# Nanobody variants against a DinB-like protein from Chloroflexota

The surface this nanobody covers is mostly helical, with a few adjoining loops. On one side, a loop runs into a helix that begins with a proline. On the other lies a row of glutamates, with tryptophans and histidines close by. The target is a DinB-like domain-containing protein from Chloroflexota, and the sequence may represent just one domain of it.

Target: MDKATLIRRIHEERERLLQALEGLSPEEMTDVPVVGEWTVKDILAHLAVWQGRLITALFQLEQGRRPKDLELSPAEVDALNARIYREQKDRPLERVLADLHGTFQQLLRRLERFSDADLTQPGRFPGLAGPLWELIASETYEHDAEHRVDIERWRAARRGSPGG

Starting nanobody: QVQLVESGGGLVQAGGSLRLSCAASGSDFRFKIMGWYRQAPGKQRELVAAITNGGPTDYGDFVKGRFTISRGNAKNTVYLQMNSLSVEDTAVYYCAARPGLGLLNEFDYWGQGTQVTVSS

Structure prediction before any mutation:
């Protein structure tokens, strides 16, 4: 996947995520669980923190280092997600939204530093199992899509509960 | 619609080996974490093995080096090599997948399971 296509998919899926939030009140975004204990605000904070971690990982790859997040086991990912949830729980919605937007813009600026060859050639970054675009995809538009689906499922279930 | 399909289960004598396979279809994206769980009759489902798309793995304590999870070359394919099987390994084995860096404690997709039966 070349850079132009990757960036277009990142924009498109972020837009779909934000459209899935349309019409929700601040209270609906902060007080109602969507998946497990996580509210919409918790999901957005989680996305923002992982976007910031991706920016750091890209910097480490530019310096010839293997990002530490690629060394996390499944259990360590779960523990990190639990820590992120705990640390972000009390952050106001407005701050979480600003984090989400700010990390998105920083990510786009960081991606401009990579060529199509950087993104597509296997073995370009010795710390990666596959081409760099796959890591970026999994941490950007695929991650956004995962949680967009969670939010859409939750909203659909609420519409199926008339009389409320 | 995402479907996870397990294969490779069956009847095996104690001390024997089996290799389970799982492939996902209907997904446009690569699952970040895939794994194997098992459930014996009357017991709770338990982790056997899980692997990130970066390679790191976790195993259930009972595995004790007997099983190895790996990813296949095909997108969203995982294998479980099971060696030195004992009667206690008899269970239905489920493939599971988590699309991204998602929520704790949940795999979003589960296969229908494949039976492994170990005879003495």
């Amino acid at each position: 996947m070349d850079k132009a296509t990757l960036i277009r998919r990142i924009h498109e899926e972020r837009e779909r995520l934000l459209q899935a939030l349309e019409g929700l009140s601040p209270e609906e975004m902060t007080d109602v669980p969507v998946v497990g204990e996580w509210t919409v605000k918790d999901i957005l904070a989680h996305l923002a923190v992982w976007q910031g971690r991706l920016i750091t990982a890209l910097f480490q790859l530019e310096q010839g280092r293997r990002p530490k997040d690629l060394e996390l086991s499944p259990a360590e990912v779960d523990a990190l997600n639990a820590r992120i949830y705990r640390e972000q729980k009390d952050r106001p919605l407005e701050r979480v939204l600003a984090d989400l937007h700010g990390t998105f813009q920083q990510l786009l600026r960081r991606l401009e530093r990579f060529s199509d060859a950087d993104l597509t050639q296997p073995g370009r970054f010795p710390g990666l199992a596959g081409p760099l675009w796959e890591l970026i995809a999994s941490e950007t538009y695929e991650h956004d899509a995962e949680h967009r689906v969670d939010i859409e499922r939750w909203r659909a279930a609420r519409r199926g509960s008339p009389g409320g | 619609q995402v479907q996870l399909v397990e294969s490779g289960g069956g009847l095996v004598q104690a001390g024997g080996s089996l290799r389970l396979s799982c492939a996902a279809s209907g997904s446009d994206f690569r699952f970040k974490i895939m794994g194997w769980y098992r459930q014996a009759p009357g017991k709770q489902r338990e982790l056997v093995a899980a692997i990130t798309n970066g390679g790191p793995t976790d195993y259930g304590d009972f595995v004790k080096g007997r099983f190895t999870i790996s990813r296949g070359n095909a997108k969203n394919t995982v294998y479980l090599q099971m060696n030195s099987l004992s009667v206690e390994d008899t269970a239905v084995y489920y493939c599971a997948a988590r699309p991204g860096l998602g929520l704790l404690n949940e795999f979003d997709y589960w296969g229908q399971g494949t039976q492994v039966t170990v005879s003495s």

All structures and binding outcomes here are a model's predictions about the interface, not measurements. Numbering is sequential along each chain and follows no antibody scheme. Each design mutates the reference, meaning the best nanobody so far, beginning with the starting sequence.

## 1. p.Asp58Leu

Asp58 in CDR2 rests against target Pro74 and Ala75, hydrogen bonding to Ser73 and the Ala75 backbone. With leucine here, the design is a far poorer predicted binder. It has no reliable pose, probably because leucine, though similar in size, cannot accept hydrogen bonds at the start of this helix.

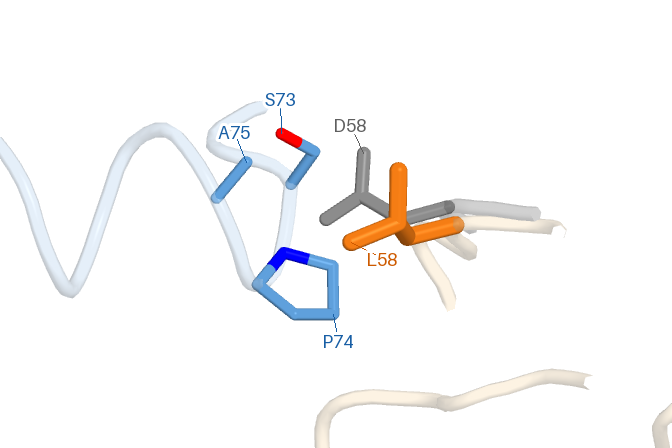
The p.Asp58Leu site, with the old side chain in gray, the new one in orange, and target Ser73, Pro74 and Ala75 in blue. Throughout, dashed lines are the polar contacts of just the one model drawn; the description keeps to bonds found in a majority of the models.

## 2. p.Gly54Ala

Gly54, also in CDR2, only grazes target Arg66. Alanine makes a better predicted binder, and this design becomes the reference. Ala54 packs against target Leu70, although CDR3 loses backbone hydrogen bonds to target Asn81 and Glu146. The methyl group may help both by covering a hydrophobic side chain and by restraining a flexible turn.

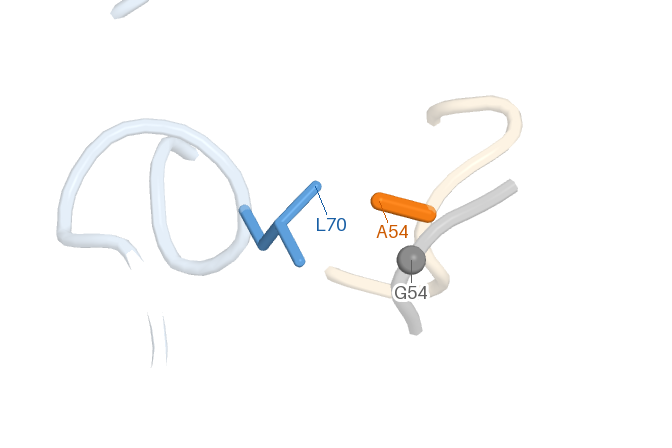
The p.Gly54Ala mutation beside target Leu70.

## 3. p.Ile51Leu

Ile51 of CDR2 makes only glancing contact with target Pro74. The leucine design is expected to be a much weaker binder, and it cannot be placed with confidence. So little contact does not explain the loss. Isoleucine's branched shape may instead support CDR2 from within the nanobody.

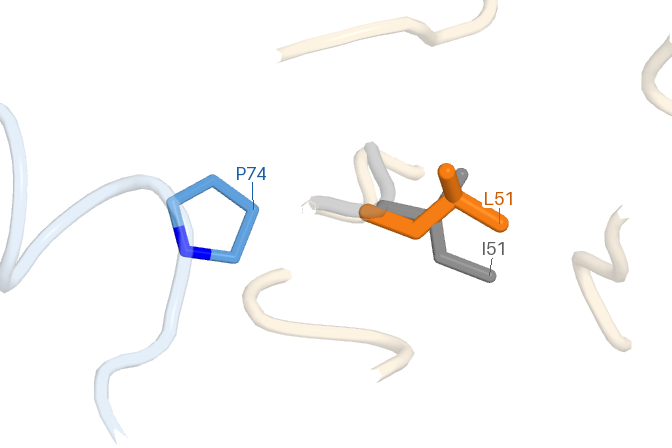
The p.Ile51Leu variant laid onto the reference pose, with target Pro74.

## 4. p.Arg30His

In CDR1, Arg30 forms a salt bridge with target Glu134. Histidine leaves predicted binding about the same, so the reference keeps arginine. His30 lies against target Trp133 and Glu134 and hydrogen bonds to Glu142 through both side chain and backbone, which plausibly offsets the missing salt bridge.

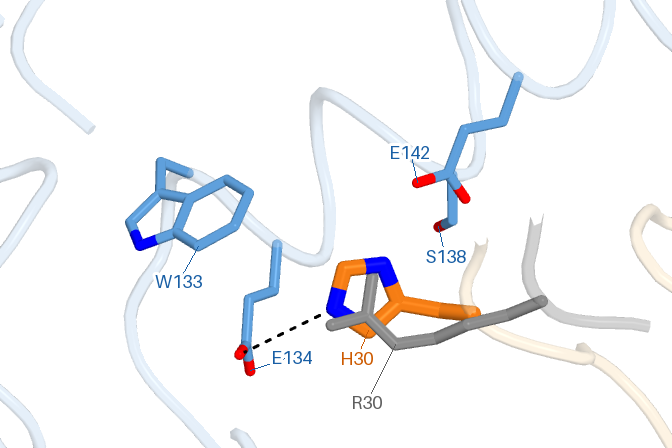
The p.Arg30His mutation among target Trp133, Glu134, Ser138 and Glu142.

## 5. p.Asp58Pro

Proline replaces the aspartate that hydrogen bonds to target Ser73 and the Ala75 backbone. The result is a much poorer predicted binder, with no dependable pose. Like leucine, proline has no side-chain acceptor for those bonds, which is the likely problem, and its ring may also distort the strand.

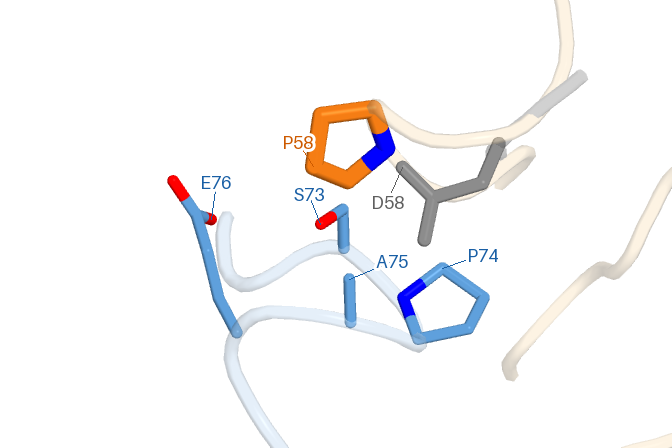
The p.Asp58Pro variant superposed on the reference pose, near target Ser73, Pro74, Ala75 and Glu76.

## 6. p.Ile51Tyr

Here Ile51, which scarcely reaches target Pro74, becomes tyrosine. A far weaker binder is expected, and no convincing complex emerges. Since both a close isomer and a large aromatic fare badly, I infer that the nanobody's own packing needs the particular shape of isoleucine.

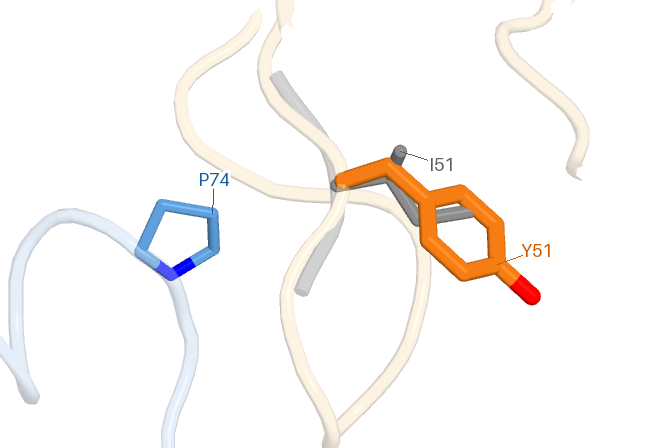
Target Pro74 and the p.Ile51Tyr variant, placed on the reference pose.

## 7. p.Pro56Glu

Pro56 in CDR2 lies along the target loop formed by Glu71, Leu72 and Ser73. Glutamate gives a far poorer predicted binder. Glu56 still touches target Glu71 and Leu72 and adds a salt bridge to Arg66, while binder Asp58 no longer packs against target Ala75. The new charge pair apparently cannot replace the fit or rigidity of the ring.

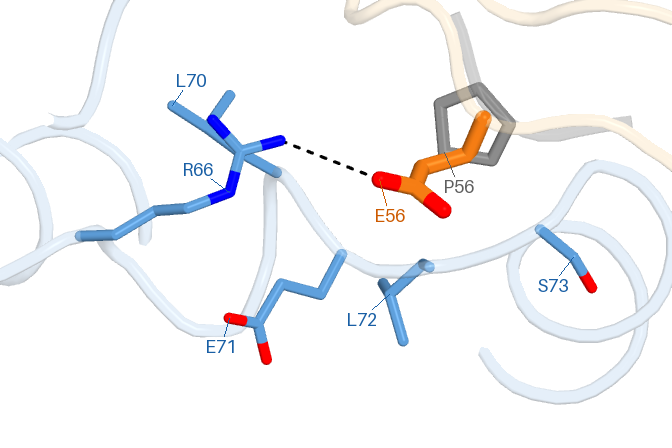
The p.Pro56Glu mutation with target Arg66 and Leu70 through Ser73.

## 8. p.Asp58Phe

An aromatic ring takes the place of Asp58, the polar partner of target Ser73 and Ala75. This design is expected to be a much weaker binder. Phe58 contacts target Leu72, Ser73 and Pro74 in a shifted pose. Backbone hydrogen bonds appear elsewhere, but binder Thr52 loses its packing against target Ser73 and Pro74. Leucine, proline and phenylalanine all remove aspartate's hydrogen bonds, suggesting a common cause.

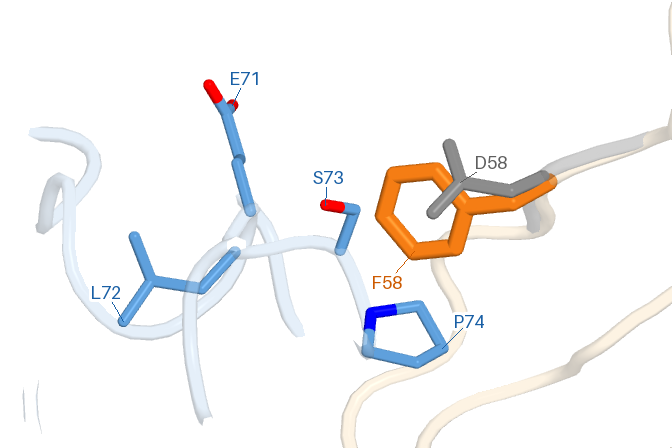
The p.Asp58Phe site with target Glu71 through Pro74, the old binder laid onto the new pose.

## 9. p.Thr57Ile

Thr57 of CDR2 just brushes target Ser73 and Pro74. Changing it to isoleucine yields a much poorer predicted binder whose position on the target is uncertain. The contacts offer no explanation. Both residues branch at the beta carbon, so threonine's hydroxyl or smaller size may matter to the conformation of CDR2.

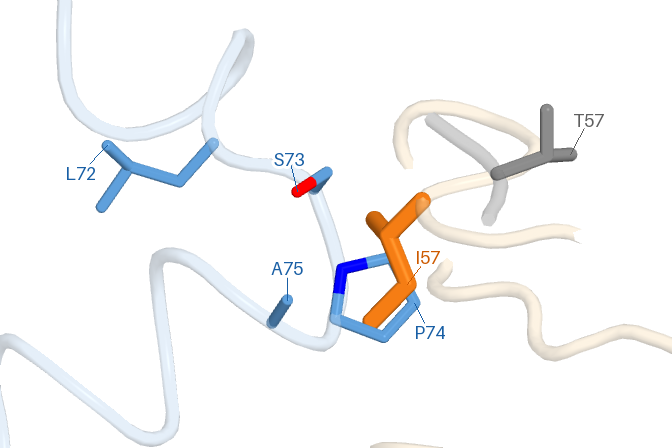
The p.Thr57Ile variant overlaid on the reference pose, alongside target Leu72 through Ala75.

## 10. p.Ile33Leu

Ile33 in CDR1 sits against target Pro74. The leucine design is a poorer predicted binder than the reference. Leu33 keeps the proline contact, but binder Thr52 and Pro56 both lose their packing against target Ser73. Moving the branch point probably disturbs how the neighbouring CDR2 is seated.

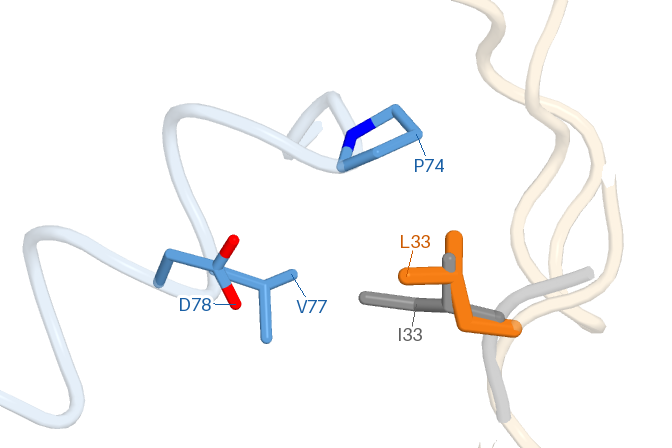
The p.Ile33Leu mutation facing target Pro74, Val77 and Asp78.

## 11. p.Asn53Arg

Asn53 in CDR2 has only marginal contact with target Ser138. With arginine, the binder is expected to be about as strong as before, and the mutation is not kept. Arg53 hydrogen bonds to target Ser138 and forms a salt bridge with Glu142. Packing against target Ser73 and Ala75 is lost elsewhere in CDR2, so gains on one side of the site may cancel losses on the other.

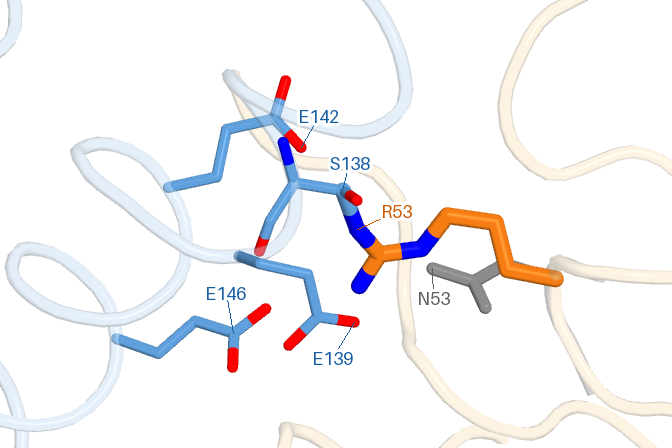
The p.Asn53Arg mutation near target Ser138, Glu139, Glu142 and Glu146.

## 12. p.Gly100Phe

In the reference, Gly100 of CDR3 lightly touches target Asn81 and Glu146. Phenylalanine produces a better predicted binder and joins Ala54 in the new reference. Phe100 packs among target His46, Trp50, Glu139 and His143, while its backbone hydrogen bonds to Asn81 and Glu146. The ring seems to fill an aromatic recess that glycine leaves empty. In CDR1, Lys32 also gains contact with target Val77.

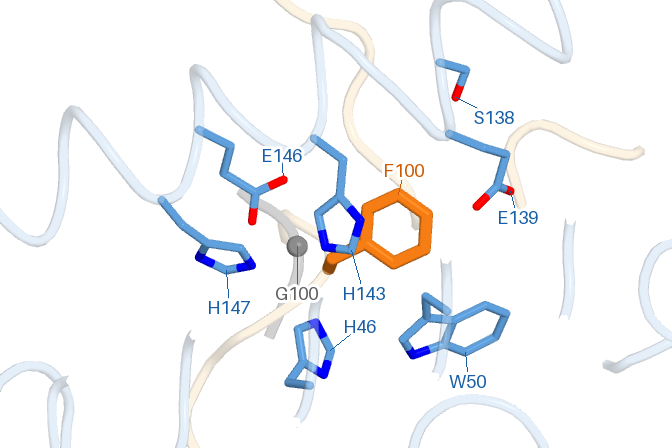
The p.Gly100Phe mutation with target residues including His46, Trp50, Glu139, His143 and Glu146.

## 13. p.Phe29Tyr

Phe29 in CDR1 lies across target Glu142 and Glu146. Adding a hydroxyl makes a comparable predicted binder, and the reference stands. Tyr29 keeps both contacts and reaches target Ala145, while binder Lys32 trades its contact with target Val77 for hydrogen bonds to Ser138. The ring common to both residues presumably does most of the work.

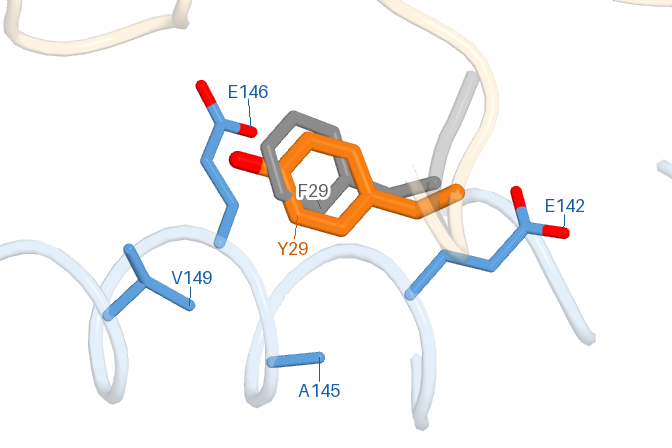
The p.Phe29Tyr mutation against target Glu142, Ala145, Glu146 and Val149.

## 14. p.Pro56Ser

Serine replaces Pro56, which now rests on target Glu71 and Leu72. The prediction is for a far weaker binder. Ser56 hydrogen bonds to the backbone of target Leu70 and Leu72, but binder Arg30 loses its salt bridges to target Glu134 and Glu142. As with glutamate, new polar contacts do not compensate, which points to proline's shape or backbone constraint.

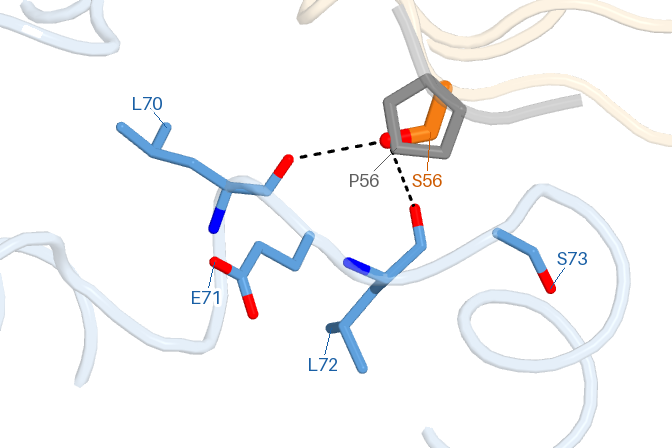
The p.Pro56Ser mutation along target Leu70, Glu71, Leu72 and Ser73.

## 15. p.Lys32Val

Lys32 of CDR1 touches target Val77 and forms a salt bridge with Glu139. Valine makes this a much poorer predicted binder. Val32 has no consistent contact with the target. Being short and uncharged, it probably leaves target Glu139 without a countercharge in an already acidic patch.

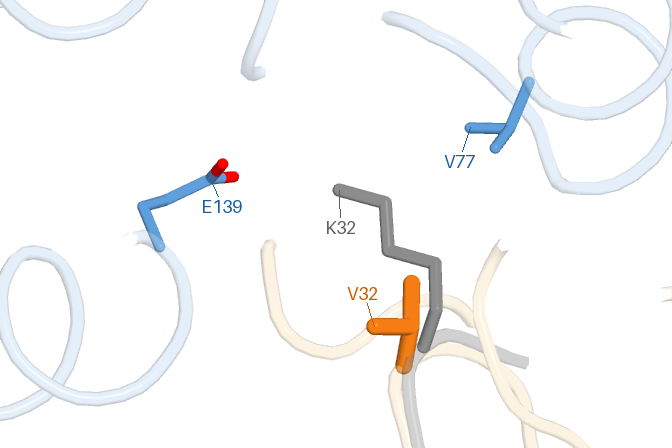
The p.Lys32Val mutation with target Val77 and Glu139.

## 16. p.Ala50Trp

Binder Ala50, at the start of CDR2, contacts target Pro74. The tryptophan design is expected to be a stronger binder and takes over as the reference. The indole spans target Leu72, Ser73 and Pro74, and the pose shifts. Binder Lys32 now meets the target's own Trp50, while binder Arg30 loses its salt bridge to target Glu134. Broader coverage of the loop is a likely benefit, though it is hard to separate from the repositioning.

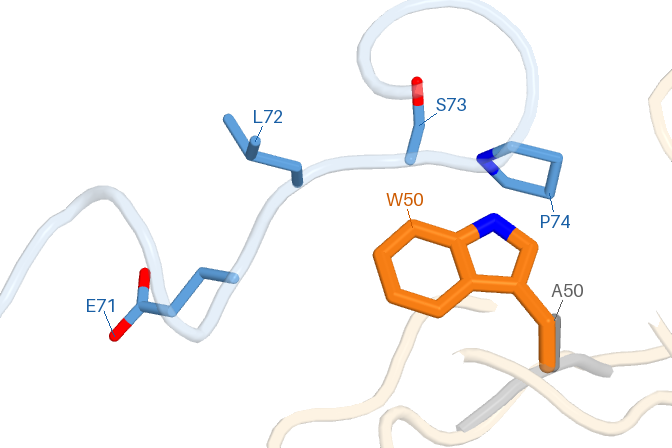
The p.Ala50Trp site and target Glu71 through Pro74, with the old binder superposed on the new pose.

## 17. p.Ala54Gly

Binder Ala54 now nestles against target Leu70 and Leu135 and shares a backbone hydrogen bond with Ala129. Returning it to glycine gives a far poorer predicted binder, with no trustworthy pose. This agrees with design 2 and suggests that the methyl group's packing, or its restraint of the turn, still matters with both added aromatics present.

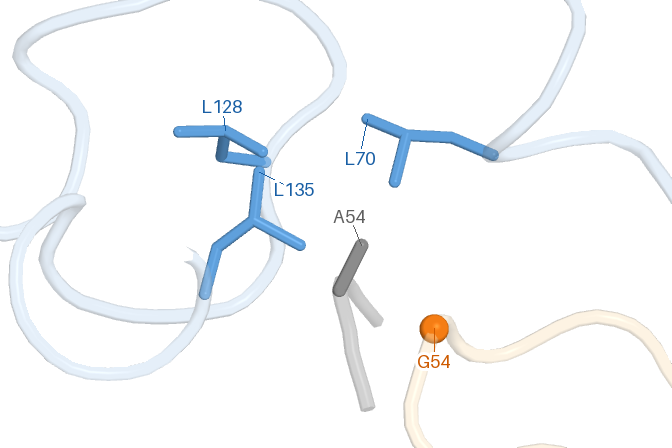
The p.Ala54Gly mutation beside target Leu70, Leu128 and Leu135.

## What this target wants from a binder

The best overall is design 16, carrying p.Ala50Trp + p.Gly54Ala + p.Gly100Phe. It is a far better predicted binder than the starting nanobody, and its interface is modelled with confidence.

Final nanobody: QVQLVESGGGLVQAGGSLRLSCAASGSDFRFKIMGWYRQAPGKQRELVAWITNAGPTDYGDFVKGRFTISRGNAKNTVYLQMNSLSVEDTAVYYCAARPFLGLLNEFDYWGQGTQVTVSS

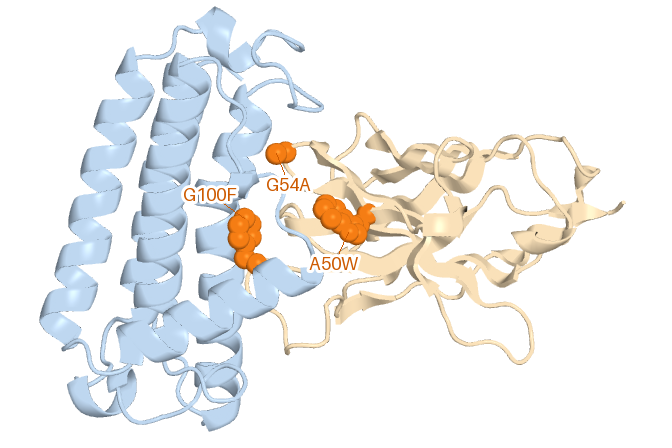
The whole final complex, with the target in pale blue, the binder in pale orange, and binder side chains Trp50, Ala54 and Phe100 as orange spheres.

The predictions favor nonpolar side chains sized to the surface they meet. That means tryptophan at binder position 50 over target Leu72 to Pro74, alanine at 54 against target Leu70 and Leu135, and phenylalanine at 100 against target Trp50 and His143. Binder Ile33 adds packing at target Pro74, and binder Leu101 covers target Val35 and Trp38.

Opposite the acidic residues, the modelled interface uses positive charge. Binder Lys32 pairs with target Glu139, the best-supported case, while binder Arg30 and Arg98 pair with target Glu142 and Asp78, respectively. There is some latitude, since tyrosine at binder position 29, histidine at 30 and arginine at 53 each leave predicted binding roughly unchanged.

The predictions also favor keeping binder Ile51, Pro56, Thr57 and Asp58, although all were tested before Trp50 shifted the pose, and only Pro56 retains a clear contact afterwards. They argue against glycine at 54, a short neutral residue at 32, nonpolar replacements at 58, and trading the proline at 56 for polar contacts. In this CDR2, even a residue that hardly meets the target can be costly to change.